# Fitting a minibinder to a DUF4154 domain-containing protein

The surface this binder covers is mostly helical, with hydrophobic side chains set among polar and charged ones and a loop along one edge. It belongs to a DUF4154 domain-containing protein from Phycisphaerales.

Target sequence: MLNQPLRGQDQDQEKVNLIKIAYLVNFMRLTSWKDLSKDPKEPPFSLTVIGGQEMIQLLEHAFEDGKFNGRKVQINHLPVDALHDKTSSDKNLKILSNSHLIYMHNTGQDELQAFHREDIEMDYLLVGNMPEFAENGGMIGLQQQQSGISFTVNIKQIRKSSIHVSSKLLRLGVKVRTKNKS

Starting binder, 92 residues: MSLSPEDRAEIERVAREVAEYLERRLGEALRQLFKNPISPDVLRAIVKVSRRADREVSSALSELRRRFGEEGASYFLEELVEVLREEIRRGR

Modelled complex:
């Protein structure tokens, strides 16, 4: 009986996780937030993950020294139902409103709509991995394909925000528009 | 800043050895990033998700920091990034 995990499966999962981390770290590097342009000590970079516990563990490992570009990174994890739980809604909305990058991982399609109903000031970069995330009103969608992971960008949604996303990042993404809205 | 030419050559040698290890273990994942710049901060984040790769990079970094200070550790990371970019450009 085999006592070892299959080598090919472990290596493939490691590569997929590496690529996801690399995309998120590069999005952070290629985006500018007005409140982060000065003193690297305050405020911390706030990275919030909704859902996806496996992703939060990877991010905690990636920023184990707690810093990015000399600035502390605060990683927040919210459950998939964070926008539907009235007992913690105010706390969750405060975390989201202070976030610089919000990553939705394997949430339902309804979570993006619930997020937009809260009408939080768009000072964040909104990334998700659900199908058509950027087309459904997100900013950047991560998509696994046969040849690896790619990403989509919704420039119109990004332009509604106060953040600046590098033209280099925008050129690398597959451009999409918000569905049912032309 | 205070690194001698001999110190730089040694750090470059270690960076090439570590880069070859990373290419063998993570090469395809790194190749998908070839159109994006890789910085020391990005590299540091990338290798931490692979415990073995993190152990190898951290071990080299710790030894070089002990021998050559923070300047040597920083030079190692910059050189490691440069070697990896070169290998990615070659299509490895």
């Amino acid at each position: 009986m085999l006592n070892q995990p299959l080598r090919g499966q472990d290596q493939d999962q490691e590569k997929v996780n590496l690529i996801k981390i690399a995309y998120l770290v590069n999005f952070m590097r290629l985006t500018s937030w007005k409140d982060l342009s000065k003193d690297p000590k305050e405020p911390p970079f706030s990275l919030t993950v909704i859902g996806g516990q496996e992703m939060i563990q990877l991010l905690e490992h990636a920023f184990e020294d707690g810093k990015f570009n000399g600035r502390k990174v605060q990683i927040n994890h919210l459950p998939v139902d964070a926008l539907h739980d009235k007992t913690s809604s105010d706390k969750n909305l405060k975390i989201l409103s202070n976030s610089h990058l919000i990553y939705m991982h394997n949430t339902g399609q309804d979570e993006l709509q619930a997020f937009h109903r809260e009408d939080i000031e768009m000072d964040y970069l909104l990334v998700g991995n659900m199908p058509e995330f950027a087309e459904n009103g997100g900013m950047i969608g991560l998509q696994q394909q046969q040849s690896g992971i790619s990403f989509t960008v919704n420039i119109k949604q990004i332009r509604k925000s106060s953040i600046h996303v590098s033209s280099k990042l925008l050129r690398l993404g597959v451009k999409v528009r918000t569905k049912n809205k032309s | 800043m205070s690194l001698s030419p001999e110190d730089r050559a040694e750090i470059e040698r270690v960076a090439r050895e570590v880069a070859e290890y990373l290419e063998r273990r993570l090469g395809e994942a790194l190749r998908q990033l070839f159109k994006n710049p890789i910085s020391p901060d990005v590299l540091r984040a990338i290798v931490k998700v692979s415990r073995r790769a993190d152990r190898e990079v951290s071990s080299a970094l710790s030894e070089l920091r002990r021998r050559f200070g923070e300047e040597g550790a920083s030079y190692f990371l910059e050189e490691l990034v440069e070697v990896l970019r070169e290998e990615i450009r070659r299509g490895r």

Every structure here is a prediction, and each effect on binding is computed from those models rather than measured. Each variant is built on the best design so far, the incumbent, and compared with it. Swaps always refer to the binder.

## Variant 1

Binder Q32 lies against target I19 and G148 and hydrogen-bonds to the backbone of target S147. Binder P37 grazes the target from a loop, and I46 rests on target A22. What does Q32->F/P37->I/I46->M do?

Predicted binding is reduced, and no reliable complex emerges. Phenylalanine cannot make glutamine's hydrogen bond, and losing proline may loosen the loop, but either explanation is tentative.

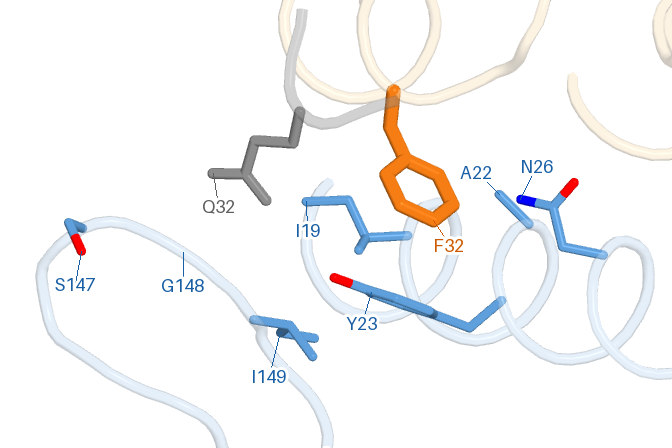
Q32->F near target I19, S147 and G148, with the old side chain gray, the new one orange and target residues blue. Only one of the repeated predictions is pictured each time, with dashes for its possible hydrogen bonds; the text goes by what most predictions agree on, which may be fewer bonds.

## Variant 2

In the binder's first helix, E23 has no steady partner and L33 touches target A22. In its second, S50 hydrogen-bonds to target E14. How does E23->R/L33->V/S50->A fare?

Predicted binding is greatly improved, making this the incumbent. The binder shifts: V33 meets target Y23, A50 brushes target L18, and R23 remains unpartnered. Binder Q32 leaves target I19, while binder R25, L26 and L30 engage the target's Q11 backbone, K15 and I19, respectively. The smaller side chains may let the first helix settle more fully.

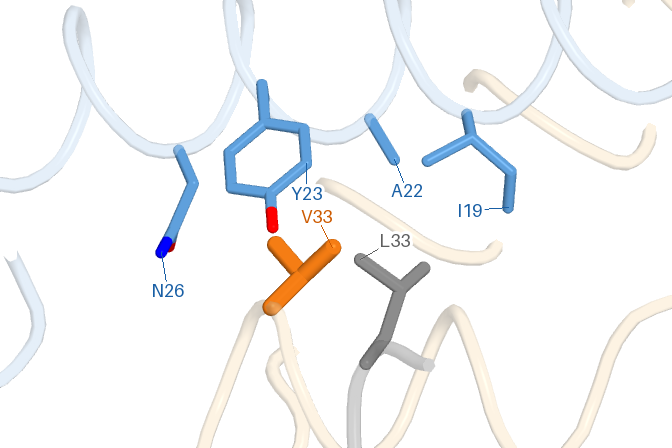
L33->V beside target I19, A22, Y23 and N26.

## Variant 3

Binder loop residue K35 leans on target L172, while R52, in the second helix, touches target H61 and forms a salt bridge with target E64. What follows from K35->F/R52->S?

The calculation disfavors the pair. F35 spreads across target Y23, N26, L30, F151 and L172, but S52 keeps only the H61 contact. Binder L30 and A45 also lose their packing. The added hydrophobic contact apparently cannot offset these losses and the missing salt bridge.

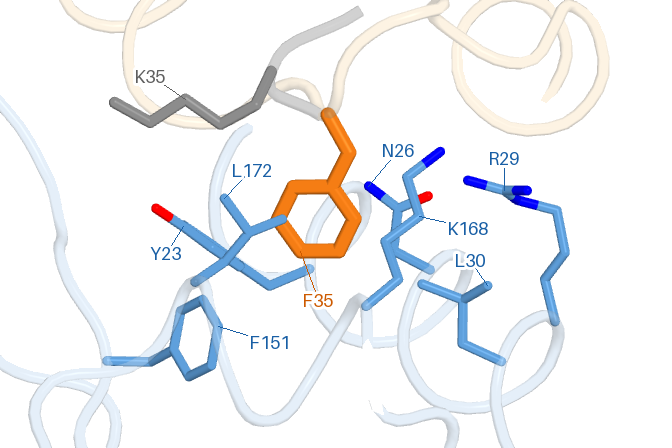
K35->F among target Y23, N26, L30, F151 and L172.

## Variant 4

Early in the binder's second helix, D41 skims target V25, R29, F68 and N69, and V42 nestles against target A22, V25 and N26. What is the effect of D41->T/V42->Y?

These swaps are predicted to impair binding severely, leaving no dependable pose. Tyrosine may be too large for valine's space, although threonine could contribute.

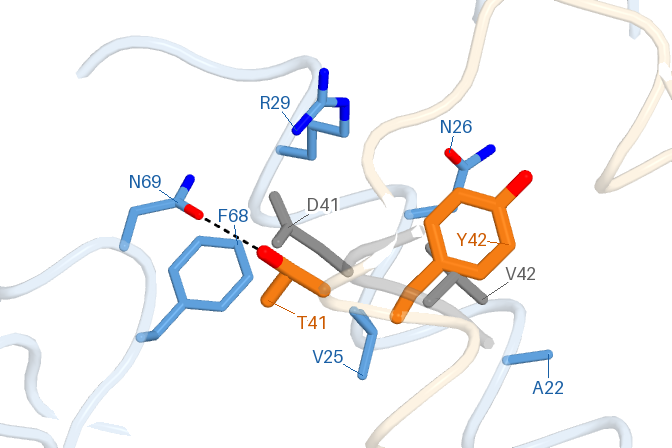
D41->T/V42->Y near target A22, V25, N26 and F68.

## Variant 5

Binder L26 covers target K15 and L18, V49 sits among target L18, L58, H61 and A62, and A53 just reaches target E14 and L58. How does L26->N/V49->T/A53->M compare?

Predicted binding falls sharply, and the model cannot place the binder confidently. Two hydrophobic contacts become polar together, probably making them costlier to bury, and methionine adds bulk nearby.

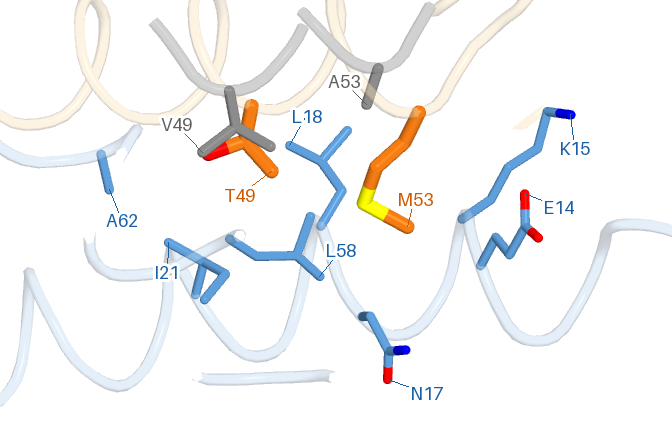
V49->T/A53->M near target E14, L18, L58 and A62.

## Variant 6

Binder A29 and L30 both rest on target I19, and loop residue S39 lies against target R29. What happens with A29->G/L30->H/S39->R?

Predicted binding is reduced. G29 only grazes the target, H30 has no steady contact, and R39 brings positive charge close to target R29 and K168. Despite some repacking elsewhere, uncovering target I19 and adding repulsion are both plausible costs.

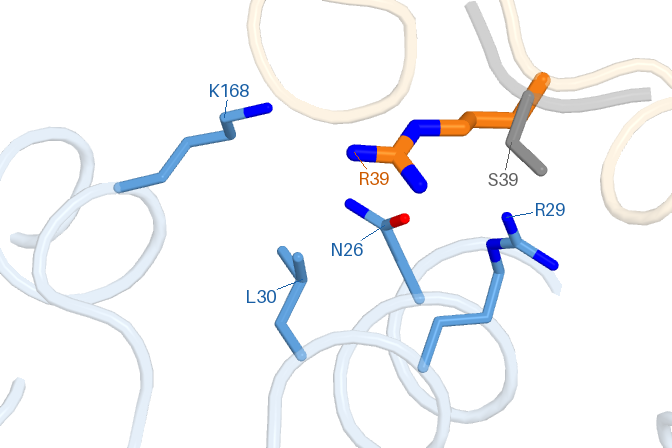
S39->R near target N26, R29 and K168.

## Variant 7

In the binder's second helix, I46 touches target A22 and R51 pairs with target E64. What does I46->V/R51->K bring?

The calculation favors this variant, which becomes the incumbent. Both contacts survive. Binder V33, D41 and K48 gain packing on target A22, F68 and E64, respectively, while binder F34 eases off target N26. Slightly smaller side chains of the same character may permit a closer fit.

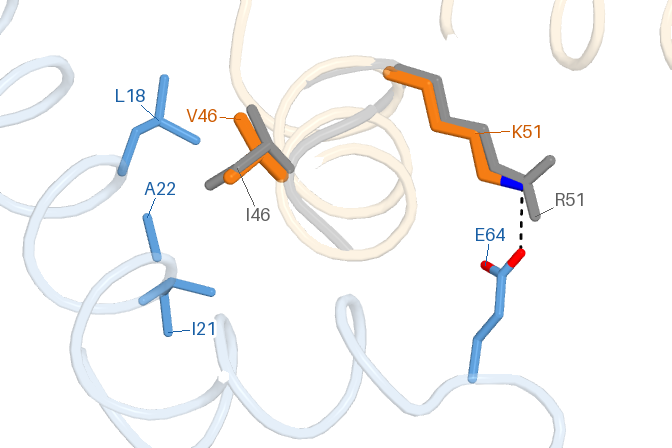
I46->V/R51->K with target L18, I21, A22 and E64.

## Variant 8

Binder L26 now spans target K15, L18 and I19, while R52 still touches target H61 and pairs with E64. Where does L26->Q/R52->H lead?

It is predicted to impair binding. Q26 keeps the same neighbors but places a polar amide against hydrophobic side chains. H52 retains target H61 but trades the salt bridge for a hydrogen bond. Similar contacts with less suitable chemistry may explain the decline.

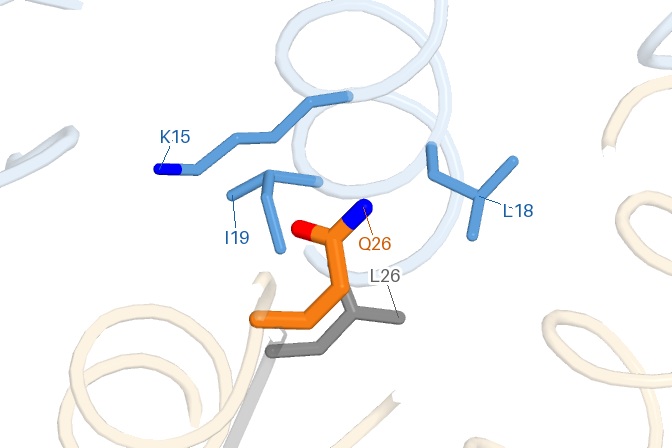
L26->Q against target K15, L18 and I19.

## Variant 9

Binder N36, in the loop, has no steady partner, and D41 touches target F68. What comes of N36->T/D41->M?

Predicted binding is essentially unchanged, so the incumbent stays. T36 is also unpartnered, while M41 reaches target R29, F68 and N69. Extra contact at this edge seems to add little.

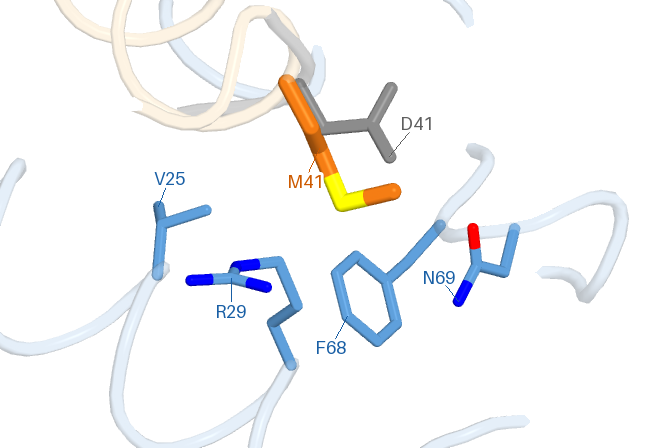
D41->M near target V25, R29, F68 and N69.

## Variant 10

Binder F34 only brushes target N26 and L172. Binder E56 and E87, in the third and fourth helices, make no lasting target contact. How does F34->G/E56->R/E87->R perform?

Predicted binding is improved, and this variant takes over as incumbent. G34 still brushes the same residues, neither arginine finds a partner, and binder S39 loses a hydrogen bond to target R29. The contacts do not explain the gain, though overall charge or flexibility at the first helix's end could matter.

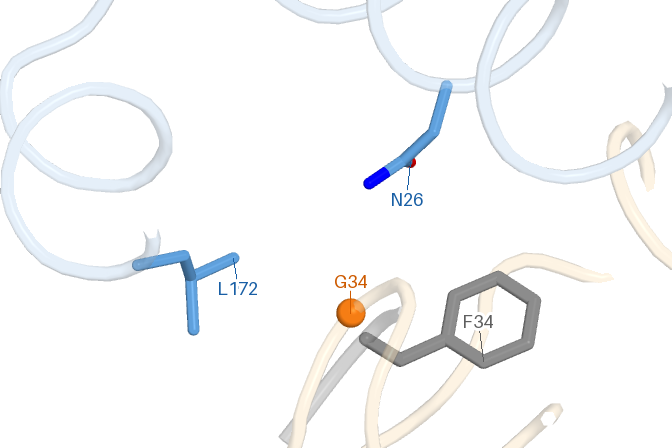
F34->G beside target N26 and L172.

## Variant 11

Binder A50 lightly touches target L18, and R52 engages target H61 and E64. What results from A50->F/R52->S?

The calculation strongly disfavors it. F50 presses on target L18, and S52 again lacks the salt bridge. Binder R25 loses its hydrogen bond to target Q11, and V49 loses target I21. The ring may wedge the surfaces apart, compounding the lost charge pair.

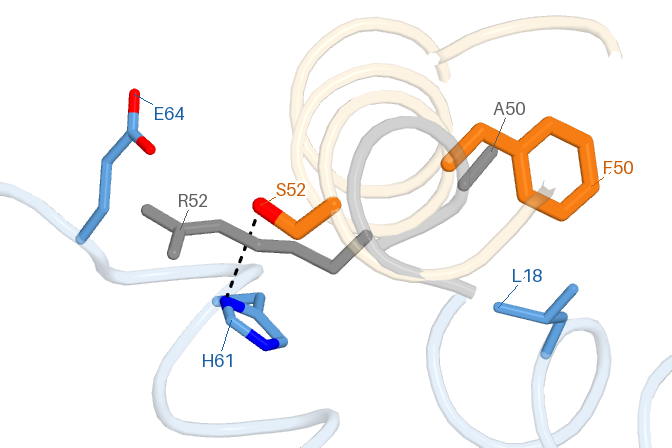
A50->F/R52->S near target L18, H61 and E64.

## Variant 12

Binder R25 bonds to the target's Q11 backbone and pairs with its E14. Binder V49 contacts target L18, I21, L58, H61 and A62, with A50 beside target L18. What does R25->Y/V49->A/A50->E do?

Predicted binding is greatly reduced. Y25 has no steady partner, A49 retains only target L58, and E50 packs on target L18 close to the like-charged E14. The binder shifts, recovering some starting contacts but losing packing through its L26 and L30. All three swaps plausibly contribute.

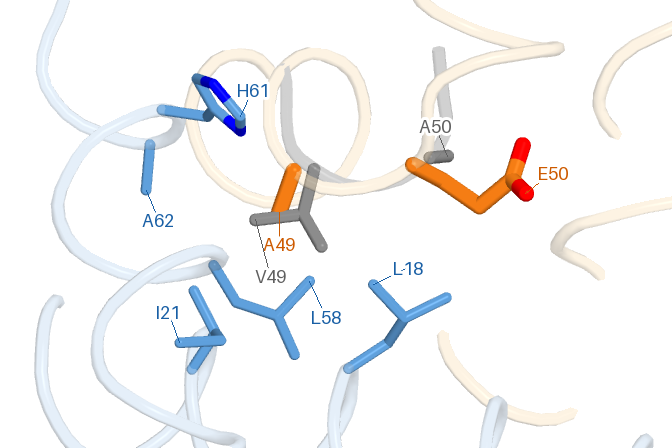
V49->A/A50->E near target L18, I21, L58, H61 and A62.

## Variant 13

Where the binder's first helix ends, G34 skims target N26 and L172, and K35 rests on target L172. How does G34->Y/K35->N fare?

The pair is predicted to impair binding. Y34 adds bulk without new contacts, and N35 moves to target K168. Losing the packing on target L172 may outweigh the contacts that binder L26 and S39 regain.

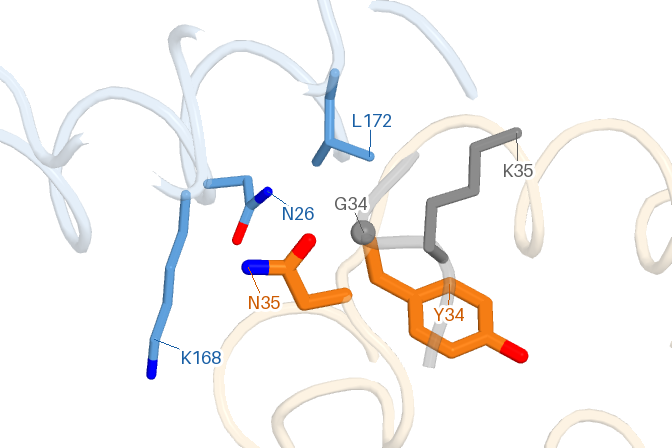
G34->Y/K35->N near target N26, K168 and L172.

## Variant 14

Binder V46 sits against target L18 and A22, while R56 has no steady partner. What is the effect of V46->A/R56->E?

Predicted binding drops steeply. A46 scarcely reaches target L18, and binder V49 loses target I21, suggesting an underfilled interface. E56 remains unpartnered, but it reverses a swap from variant 10, so charge may also contribute.

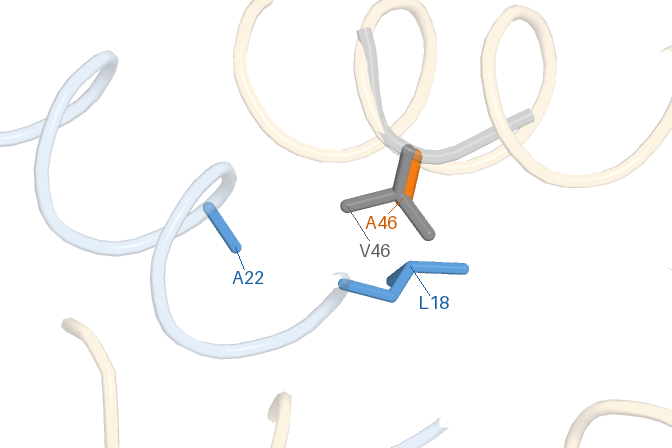
V46->A beside target L18 and A22.

## Variant 15

Binder R25 holds target Q11 and E14, S39 touches target R29, and K51 pairs with target E64. What happens with R25->L/S39->G/K51->Q?

This variant is heavily disfavored by the calculation and yields no trustworthy pose. Neither leucine nor glutamine can form a salt bridge, so the binder probably loses its hold on two acidic sites. Glycine may also loosen the loop.

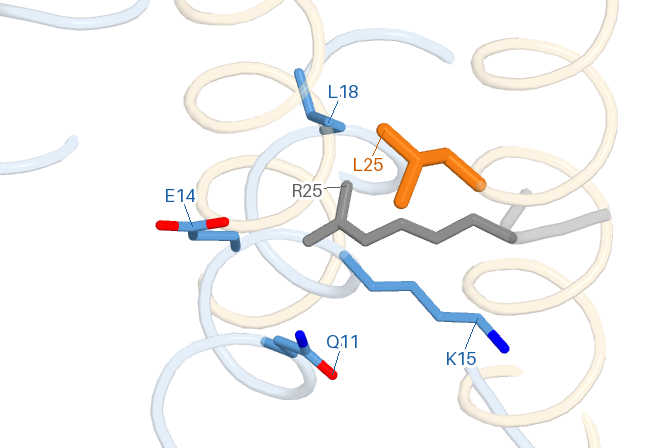
R25->L near target Q11, E14, K15 and L18, with the variant overlaid on the incumbent's pose.

## Variant 16

Binder K35 touches target L172, D41 touches target F68, and K48 lies along target A62 and E64 while pairing with D65. How does K35->R/D41->H/K48->W compare?

It is predicted to impair binding greatly. The pose moves, leaving R35 unpartnered. H41 meets target A62, F63 and F68 and bonds to the K67 backbone, while W48 meets target Q57, L58 and H61. Binder R44 takes over target D65, but binder R25 and L26 lose target Q11, E14 and L18. The new ring contacts seem to come at the first helix's expense.

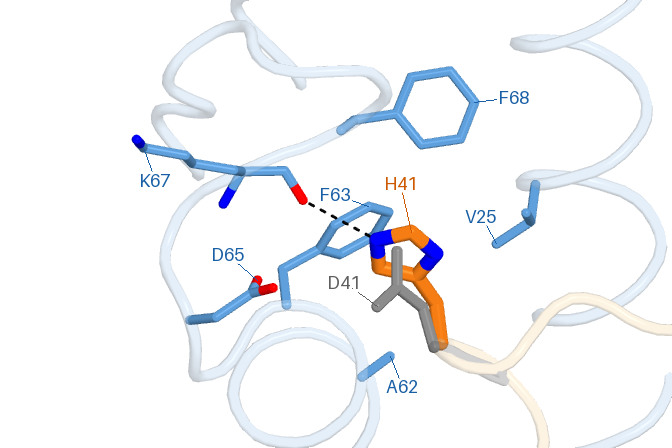
D41->H near target A62, F63, K67 and F68, with the incumbent overlaid on the variant's pose.

## Variant 17

Binder V33 packs against target A22, Y23 and N26, and its backbone hydrogen-bonds to that asparagine. Binder A45 rests on target V25, and K48 pairs with target D65. What follows from V33->Q/A45->K/K48->E?

Predicted binding is much reduced, with no credible placement. Longer polar side chains probably crowd two compact hydrophobic sites, while glutamate would face the target's acidic loop.

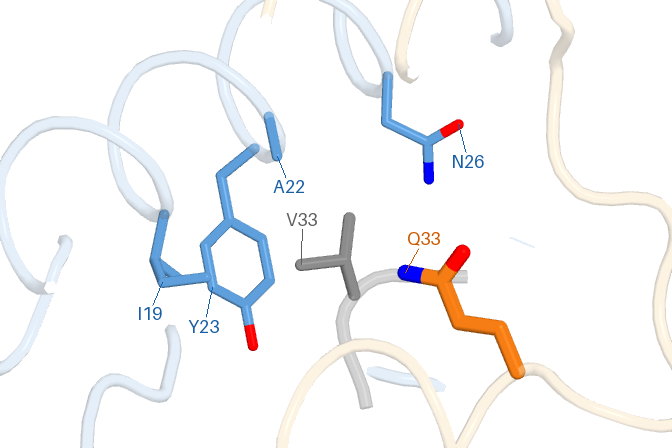
V33->Q near target A22, Y23 and N26, with the variant overlaid on the incumbent's pose.

## The best design and what the target wants

Variant 10 is best overall, with a confidently modelled interface and predicted binding far better than the start. It carries E23->R/L33->V/S50->A, I46->V/R51->K and F34->G/E56->R/E87->R.

Final binder: MSLSPEDRAEIERVAREVAEYLRRRLGEALRQVGKNPISPDVLRAVVKVAKRADRRVSSALSELRRRFGEEGASYFLEELVEVLRERIRRGR

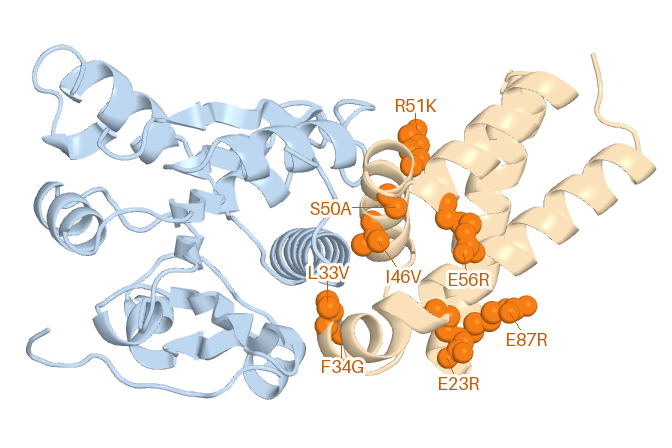
The final complex, with the target pale blue, the binder pale orange and side chains changed from the start as orange spheres.

Because swaps came in groups, preferences at individual positions are inferences. The predictions favor modestly sized hydrophobic side chains at the center. Binder V33, V42, V46 and V49, with A45, cover target L18, I21, A22, Y23, V25 and L58. Binder L26, A29 and L30 cover target K15, L18 and I19, and a small residue suits binder position 50.

Around that center, the predictions favor positive charge facing the target's acids: binder R25 at target E14, and binder K48, K51 and R52 at target E64 and D65. Binder K35 supplies packing on target L172, while positions 36 and 41 tolerate some change.

The calculations argue against large rings at binder positions 42, 48 and 50, polar replacements in the hydrophobic center, and shrinking V46 or V49 to alanine. They also discourage removing salt bridges, adding positive charge beside target R29 and K168, or adding negative charge beside target E14, E64 and D65.